Reshaping a two-helix minibinder against a bacterial Rrf2 regulator

The target is a bacterial transcriptional regulator of the Rrf2 family: MRMSEAVEWGVHCCSLLTHLSGDETLRGAELAAFFELPPAYLSKHLRSLARAGVLEATSGPGGGYRLAKPPQEVSLLDVVRAIEGAESTFRCTEIRQRGPSGVSAASYRRPCGIATAMWRAEAAWEAELTRTSIADVSSMGNREVSAEQRRLAATWIRATARRRVQKRYLSAAE

The starting design is a minibinder of 81 residues: GGPTDFELGVFEAAEAIKRRYERHLRAQERALRELLAAGDDGDDARERREQLREQIAFQREQLFWDRRKIAAIREYLREKQ

Predicted starting complex, target first:
Amino acid sequence: MRMSEAVEWGVHCCSLLTHLSGDETLRGAELAAFFELPPAYLSKHLRSLARAGVLEATSGPGGGYRLAKPPQEVSLLDVVRAIEGAESTFRCTEIRQRGPSGVSAASYRRPCGIATAMWRAEAAWEAELTRTSIADVSSMGNREVSAEQRRLAATWIRATARRRVQKRYLSAAE
Amino acid sequence: GGPTDFELGVFEAAEAIKRRYERHLRAQERALRELLAAGDDGDDARERREQLREQIAFQREQLFWDRRKIAAIREYLREKQ
Repeated sequence: MRMSEAVEWGVHCCSLLTHLSGDETLRGAELAAFFELPPAYLSKHLRSLARAGVLEATSGPGGGYRLAKPPQEVSLLDVVRAIEGAESTFRCTEIRQRGPSGVSAASYRRPCGIATAMWRAEAAWEAELTRTSIADVSSMGNREVSAEQRRLAATWIRATARRRVQKRYLSAAE
Repeated sequence: GGPTDFELGVFEAAEAIKRRYERHLRAQERALRELLAAGDDGDDARERREQLREQIAFQREQLFWDRRKIAAIREYLREKQ
């Protein structure tokens, strides 16, 4: 099983976004510039993350991306599924339905031993990815870089992050 | 014999993941119902409703595959009993 480079950059984007507060956002172009990635490449993955509910995307003045949930509630599995999709990496029942000898799905009610072994492996790595949050990854990253690098990133974020302009009468009355 | 501890663990993990995403889906569906009940036709509200609809569709697809996997594993474990 392979995690694509896109998953890695998705995790990095989510980790950077943990530094936003309140209703702050970063635009896709700003994220791409920070990581020195082509904007179109990253834009595709940011949209996938938003479609999956990992990120919140907003348009208009001060719009951009932020985490849709607290970093502790965003798992690595959330990111993997957003970018790679949820289809099982191994679908024995569909393989047996293909070709000239294929039969209806009802005829394959029991998984074969190969499918079971692969699903056990998949479930184990999914369980492990679910245990690791974006908060955990961000904490590990902070320990791996120098204090100076952390200060430079924080300065960049403060200078770059946009606050969403709240429209009149948009918030709930108290 | 019967199912091994490892095989039962596989089933338990798959069920736990499914339950987590079922909670996500229910929260998304509740949020959409609340936005619809508010009746706000402003551009921001329309955008948020469309985003929630996309997220709900994505989550339902994820759960479709989770449920299929769990059903297959459950039947396998039942046969081993």

The site is mostly helical. The binder's first helix lies along target Arg120, Ala123, Glu126, Leu77 and Asp78, while its second runs from target Ser59 past Arg81 and Trp119 to Arg110. All structures and binding outcomes here are computed predictions, not measurements. Mutations always refer to the binder.

The first variant puts glutamate in place of both Lys18 and Leu36, and its predicted affinity comes out ahead of the starting design's. Neither first-helix position holds a steady target contact before or after. Elsewhere, binder Trp65 and Arg68 gain contact with target Trp119 and a salt bridge is lost, so any benefit seems indirect. Both mutations are kept.

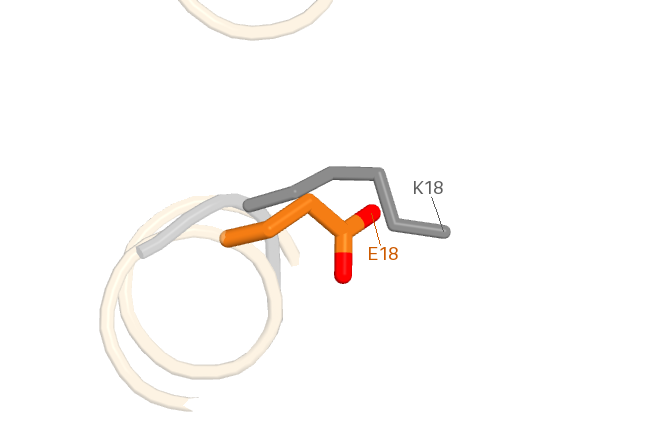
Glutamate in place of Lys18, with no target residue near enough to draw; close-ups show the old side chain in gray, the new in orange and target residues in blue. These views use one predicted model apiece and draw its polar contacts as dashes; the text counts only contacts that most of the models share.

With tryptophan in place of Glu7 and threonine in place of Val10, the modelled binder seems far weaker than the best design so far. Tryptophan rests against target Arg120 but cannot replace glutamate's salt bridge. Threonine keeps only the first of valine's contacts with target Ala123 and Ala124, and brings a hydroxyl to a nonpolar patch. Either change could be costly.

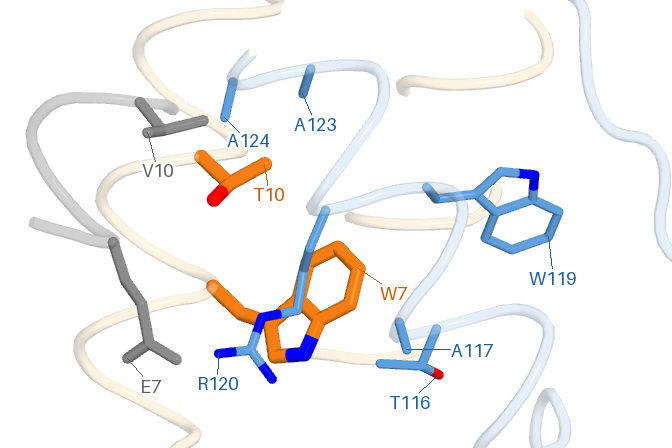
Tryptophan in place of Glu7 and threonine in place of Val10, near target Arg120, Ala123 and Ala124.

Introducing tyrosine in place of Phe58 and methionine in place of Asp66 is predicted to reduce affinity. Tyrosine hydrogen-bonds to the backbone of target Arg81 but leaves target Gly85 and Ala86. Methionine still touches that arginine, without aspartate's salt bridge. The lost charge pair is a plausible cause, though the two mutations cannot be separated.

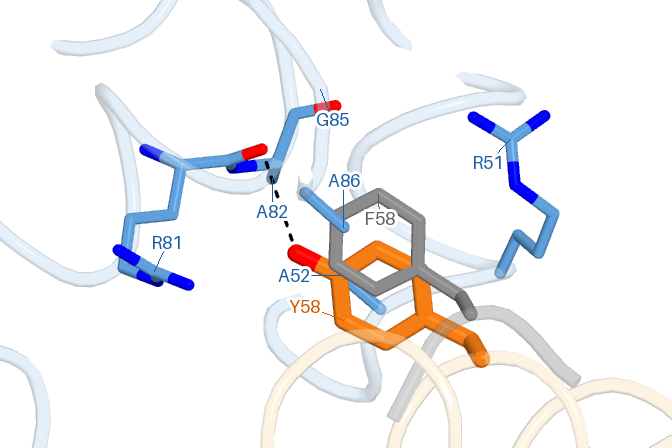
Tyrosine in place of Phe58, among target Arg51, Ala52, Arg81, Gly85 and Ala86.

Arginine in place of Asp66, with asparagine in place of Ala72, appears detrimental to predicted binding. Reversing the charge wins a salt bridge to target Glu126 but turns the attraction to target Arg81 into a repulsion. Asparagine stays against target Trp119 while trading target Thr116 for Pro111, and may be too large or polar there.

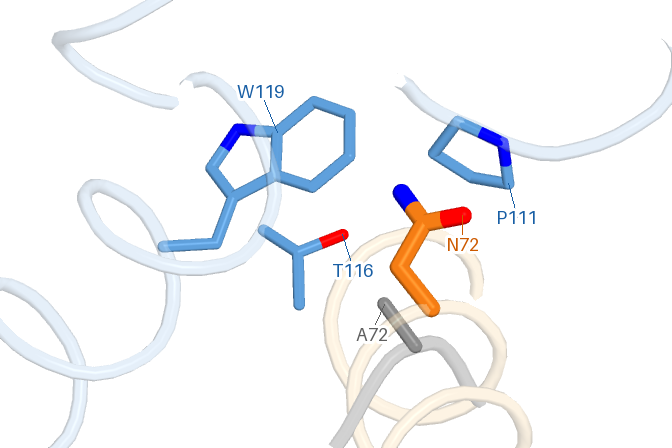
Asparagine in place of Ala72, beside target Pro111, Thr116 and Trp119.

In the prediction, aspartate in place of Glu54 and glutamine in place of Ala72 compromise binding severely. Position 54 only grazes target Arg51 either way. Glutamine keeps target Trp119 but loses Thr116, and the binder shifts, shedding first-helix contacts with target Ala124, Ala127 and Thr130. The longer side chain at 72 is the likelier culprit.

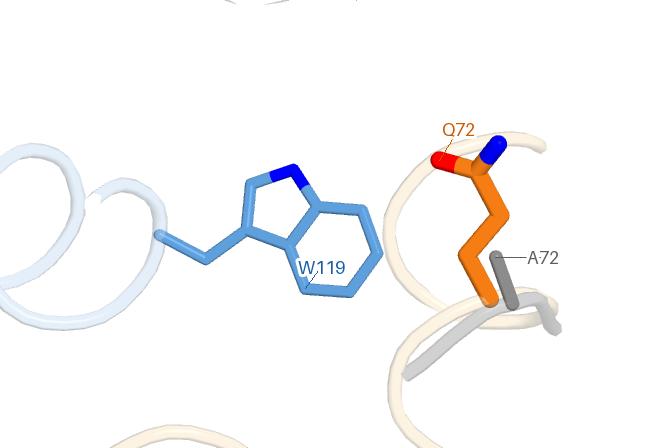
Glutamine in place of Ala72 beside target Trp119, with the old binder laid onto the new pose.

With alanine in place of Val10 and arginine in place of Lys69, predicted engagement with the target fades. Arginine preserves lysine's salt bridges to target Glu122 and Glu126. Alanine, however, hardly reaches the surface valine covered, and binder Ile17 loses target Leu77 and Thr130. That suggests a loosened first helix, though the bulkier arginine may contribute.

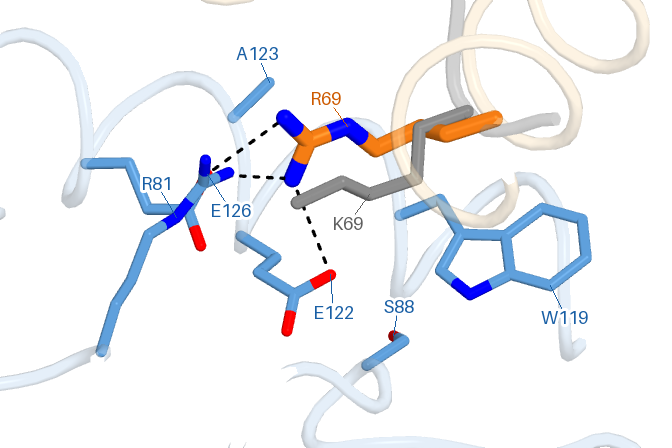
Arginine in place of Lys69, near target Arg81, Trp119, Glu122 and Glu126.

Tryptophan in place of Val10 and tyrosine in place of Ala72 leave predicted affinity behind that of the best design so far. Tryptophan moves off the target's alanines onto Thr116, Trp119 and Arg120, while tyrosine swaps target Thr116 for Pro111. The binder changes pose, as though these close-fitting spots cannot take both rings.

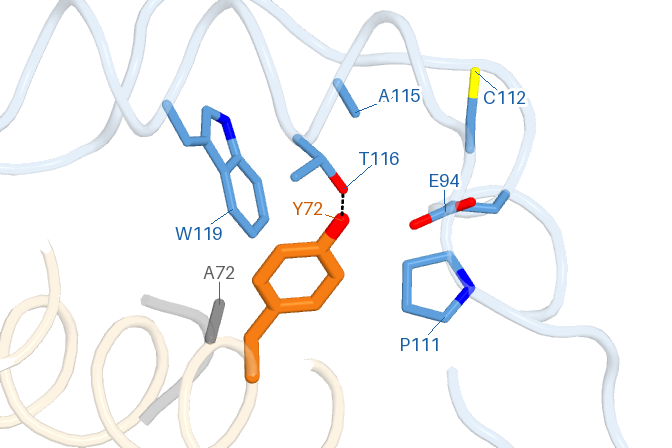
Tyrosine in place of Ala72, near target Pro111, Thr116 and Trp119.

Modelled with phenylalanine in place of Ile17 and serine in place of Ala72, the binder looks much weaker. Phenylalanine meets the same target residues as isoleucine, Leu77, Glu126 and Thr130, and serine adds a hydrogen bond to target Thr116. These contacts hardly explain the drop, although binder Ala13 and Tyr21 lose packing, perhaps displaced by the ring.

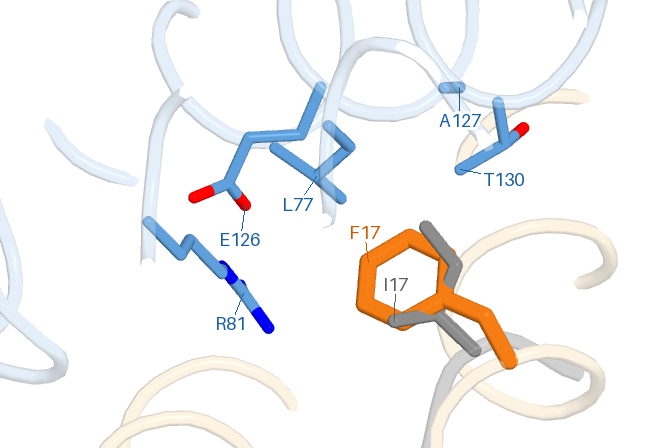
Phenylalanine in place of Ile17, against target Leu77, Glu126 and Thr130.

Incorporating tryptophan in place of His24 and arginine in place of Gln28 is expected to boost affinity. Histidine touched target Lys69, and the broader tryptophan covers target Asp78 as well. Glutamine had no steady partner, whereas arginine hydrogen-bonds to the backbone of target Gly53, despite the like charge of target Lys69 nearby. Either extension of the interface could help, and both are carried forward.

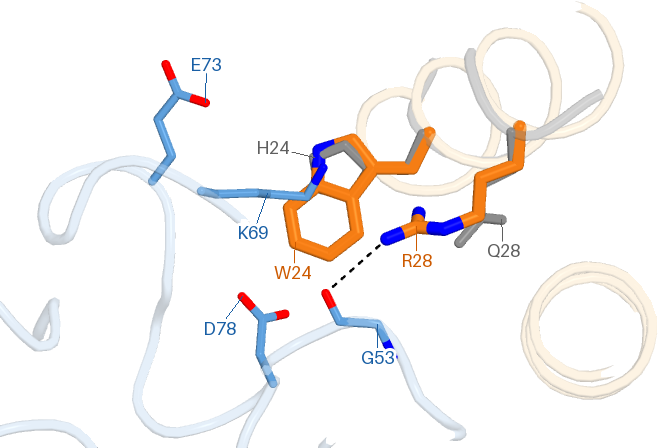
Tryptophan in place of His24 and arginine in place of Gln28, near target Gly53, Lys69 and Asp78.

Isoleucine in place of Arg68 and glutamine in place of Glu75 appear inconsequential for predicted binding. Isoleucine lies against target Trp119, which arginine only brushed, and glutamine drops a faint contact with target Arg110. Both positions seem peripheral, and neither mutation is kept.

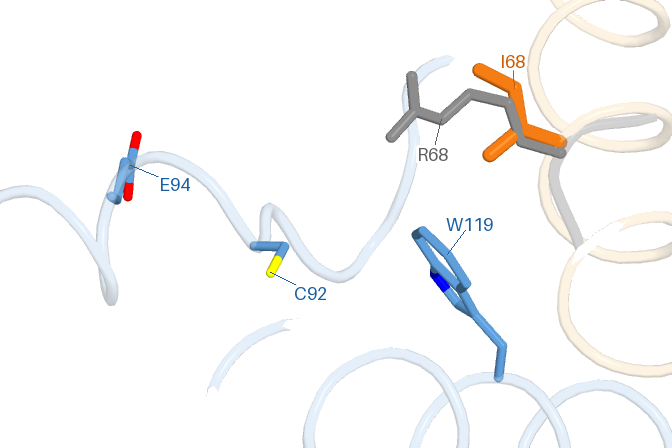
Isoleucine in place of Arg68, near target Cys92, Glu94 and Trp119.

By the computation, leucine in place of Glu47 with alanine in place of Arg68 is neutral. Leucine gives up a hydrogen bond to target Ser59, while alanine touches target Tyr108 and Trp119. The effects may be small or may cancel, and the design stays as it was.

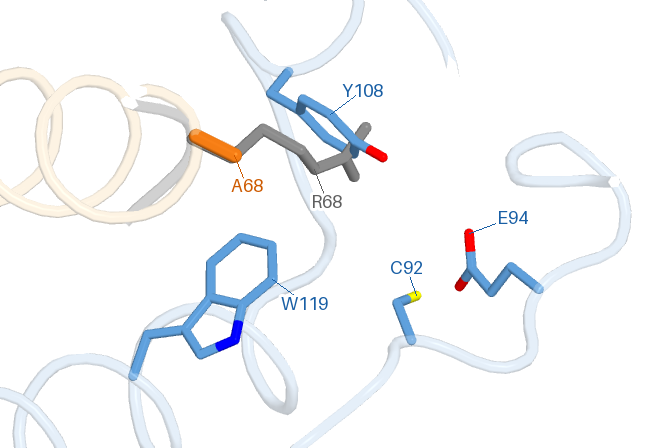
Alanine in place of Arg68, near target Tyr108 and Trp119.

With isoleucine in place of Glu61, modelled engagement remains steady. Isoleucine keeps the contact with target Ala86 and packs against target Glu87, removing a like-charge pairing. That repulsion probably cost little, and glutamate stays.

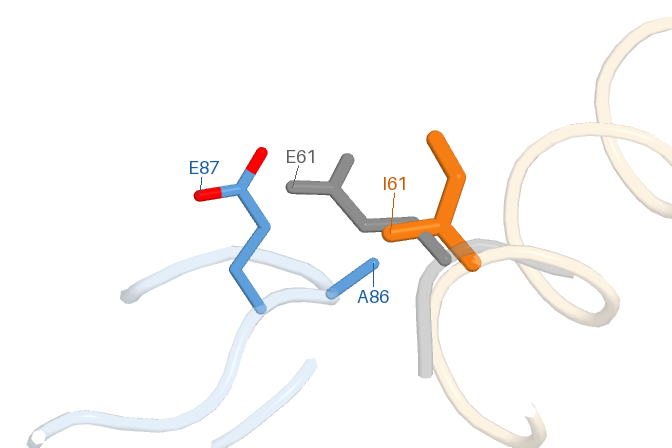
Isoleucine in place of Glu61, beside target Ala86 and Glu87.

For leucine in place of Arg68, predicted affinity comes out even with the best design so far. Leucine settles against target Tyr108 and Trp119, more contact than arginine made. Nonpolar packing here evidently buys little, and the mutation is set aside.

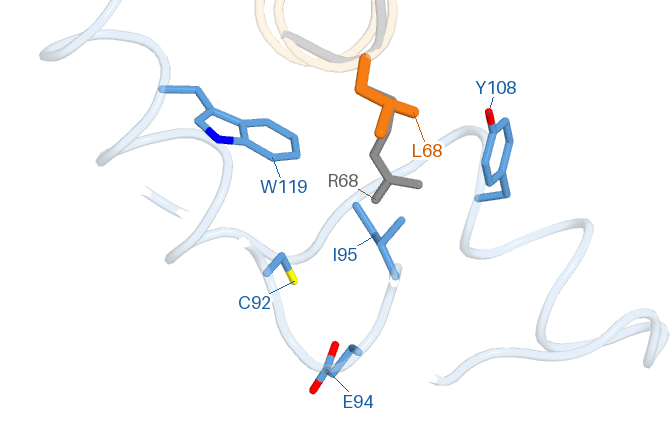
Leucine in place of Arg68, near target Ile95, Tyr108 and Trp119.

The variant with threonine in place of Gln59, modelled in the complex, seems a stronger binder. Neither residue steadily touches the target. Neighboring binder Phe58, however, leaves target Gly85 and gains target Arg81 and Ala82, so threonine may help by reseating that ring. This becomes the best design so far.

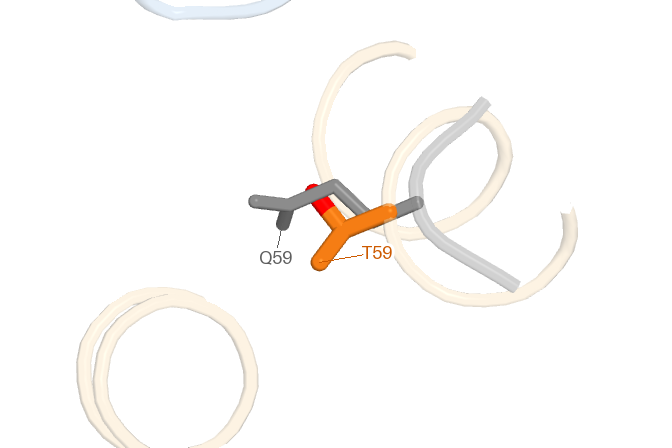
Threonine in place of Gln59, with no target residue near enough to draw.

Introducing asparagine in place of Glu7 is predicted to lower affinity. The salt bridge to target Arg120 becomes a hydrogen bond, and binder Tyr76 loses its own hydrogen bond to that arginine. Since this mutation comes alone, it argues that glutamate's charge or reach matters, consistent with the earlier tryptophan variant.

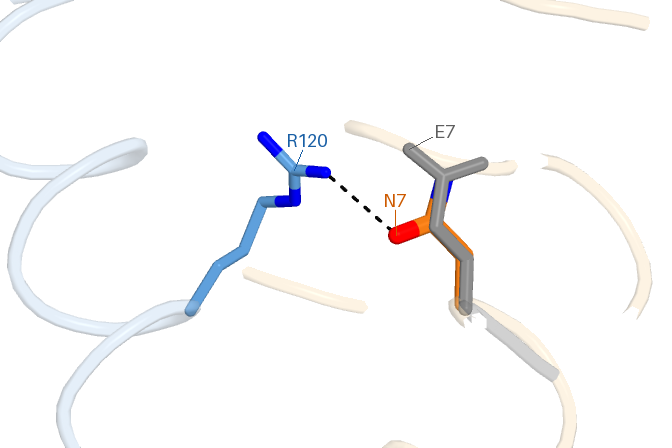
Asparagine in place of Glu7, facing target Arg120.

Histidine in place of Arg20, with arginine in place of Glu47, appears harmful to computed binding. Shorter and mostly uncharged, histidine forfeits the salt bridge to target Asp78. The new arginine still hydrogen-bonds to target Ser59 but loses the bond to its backbone. Binder Phe58 also slips off target Arg81 and Ala82, so several losses may add up.

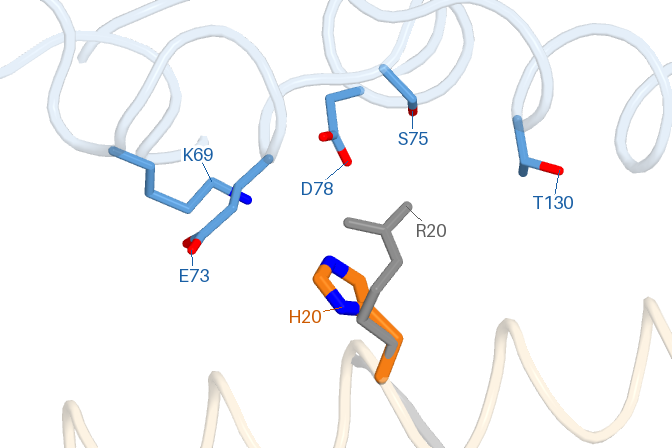
Histidine in place of Arg20, near target Lys69, Glu73 and Asp78.

In the prediction, histidine in place of Arg68 makes no real difference. It keeps arginine's contact with target Trp119 and adds target Tyr108. Like the other replacements here, it points to a tolerant position, and arginine stays.

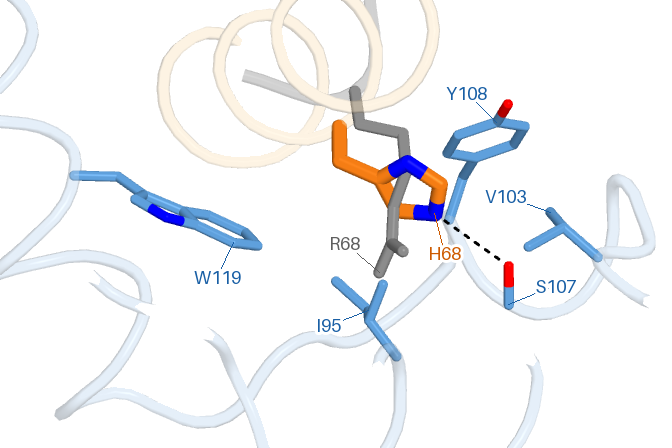
Histidine in place of Arg68, near target Tyr108 and Trp119.

The best design overall carries Glu18, Trp24, Arg28, Glu36 and Thr59. It is predicted to bind far better than the start, with a confidently modelled interface: GGPTDFELGVFEAAEAIERRYERWLRARERALRELEAAGDDGDDARERREQLREQIAFTREQLFWDRRKIAAIREYLREKQ

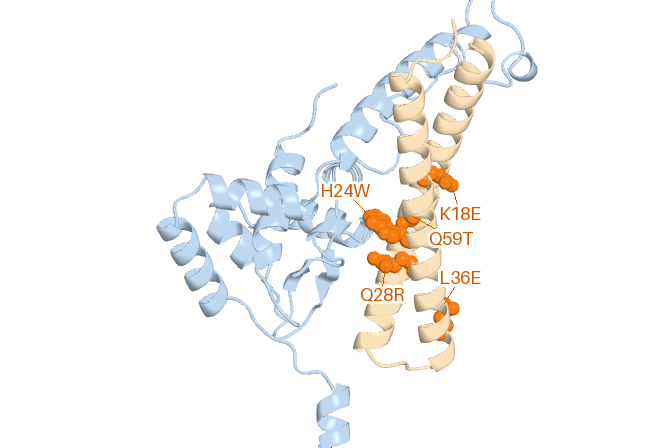
The final complex, with the target in pale blue, the binder in pale orange and the side chains that differ from the start as orange spheres.

The predictions favor a binder that answers this target's charges: Glu7 for target Arg120, Arg20 for target Asp78, Asp66 for target Arg81, and a positive residue at 69 for target Glu122 and Glu126. Only Glu7 is tested alone, so the other pairings are less certain.

Between those charges, they favor closely fitted nonpolar side chains: Val10 on target Ala123 and Ala124, Ile17 on target Leu77, Phe58 by target Ala52 and Ala82, and a small Ala72 against target Trp119. Trp24 and Arg28 together usefully extend the interface, and positions without direct contact, such as 59, are worth exploring. Positions 61 and 68 tolerate change without predicted gain. What to avoid, judging mostly from paired mutations, is breaking the salt bridges at 7, 20 and 66, straying from valine at 10, and putting larger or more polar residues at 72.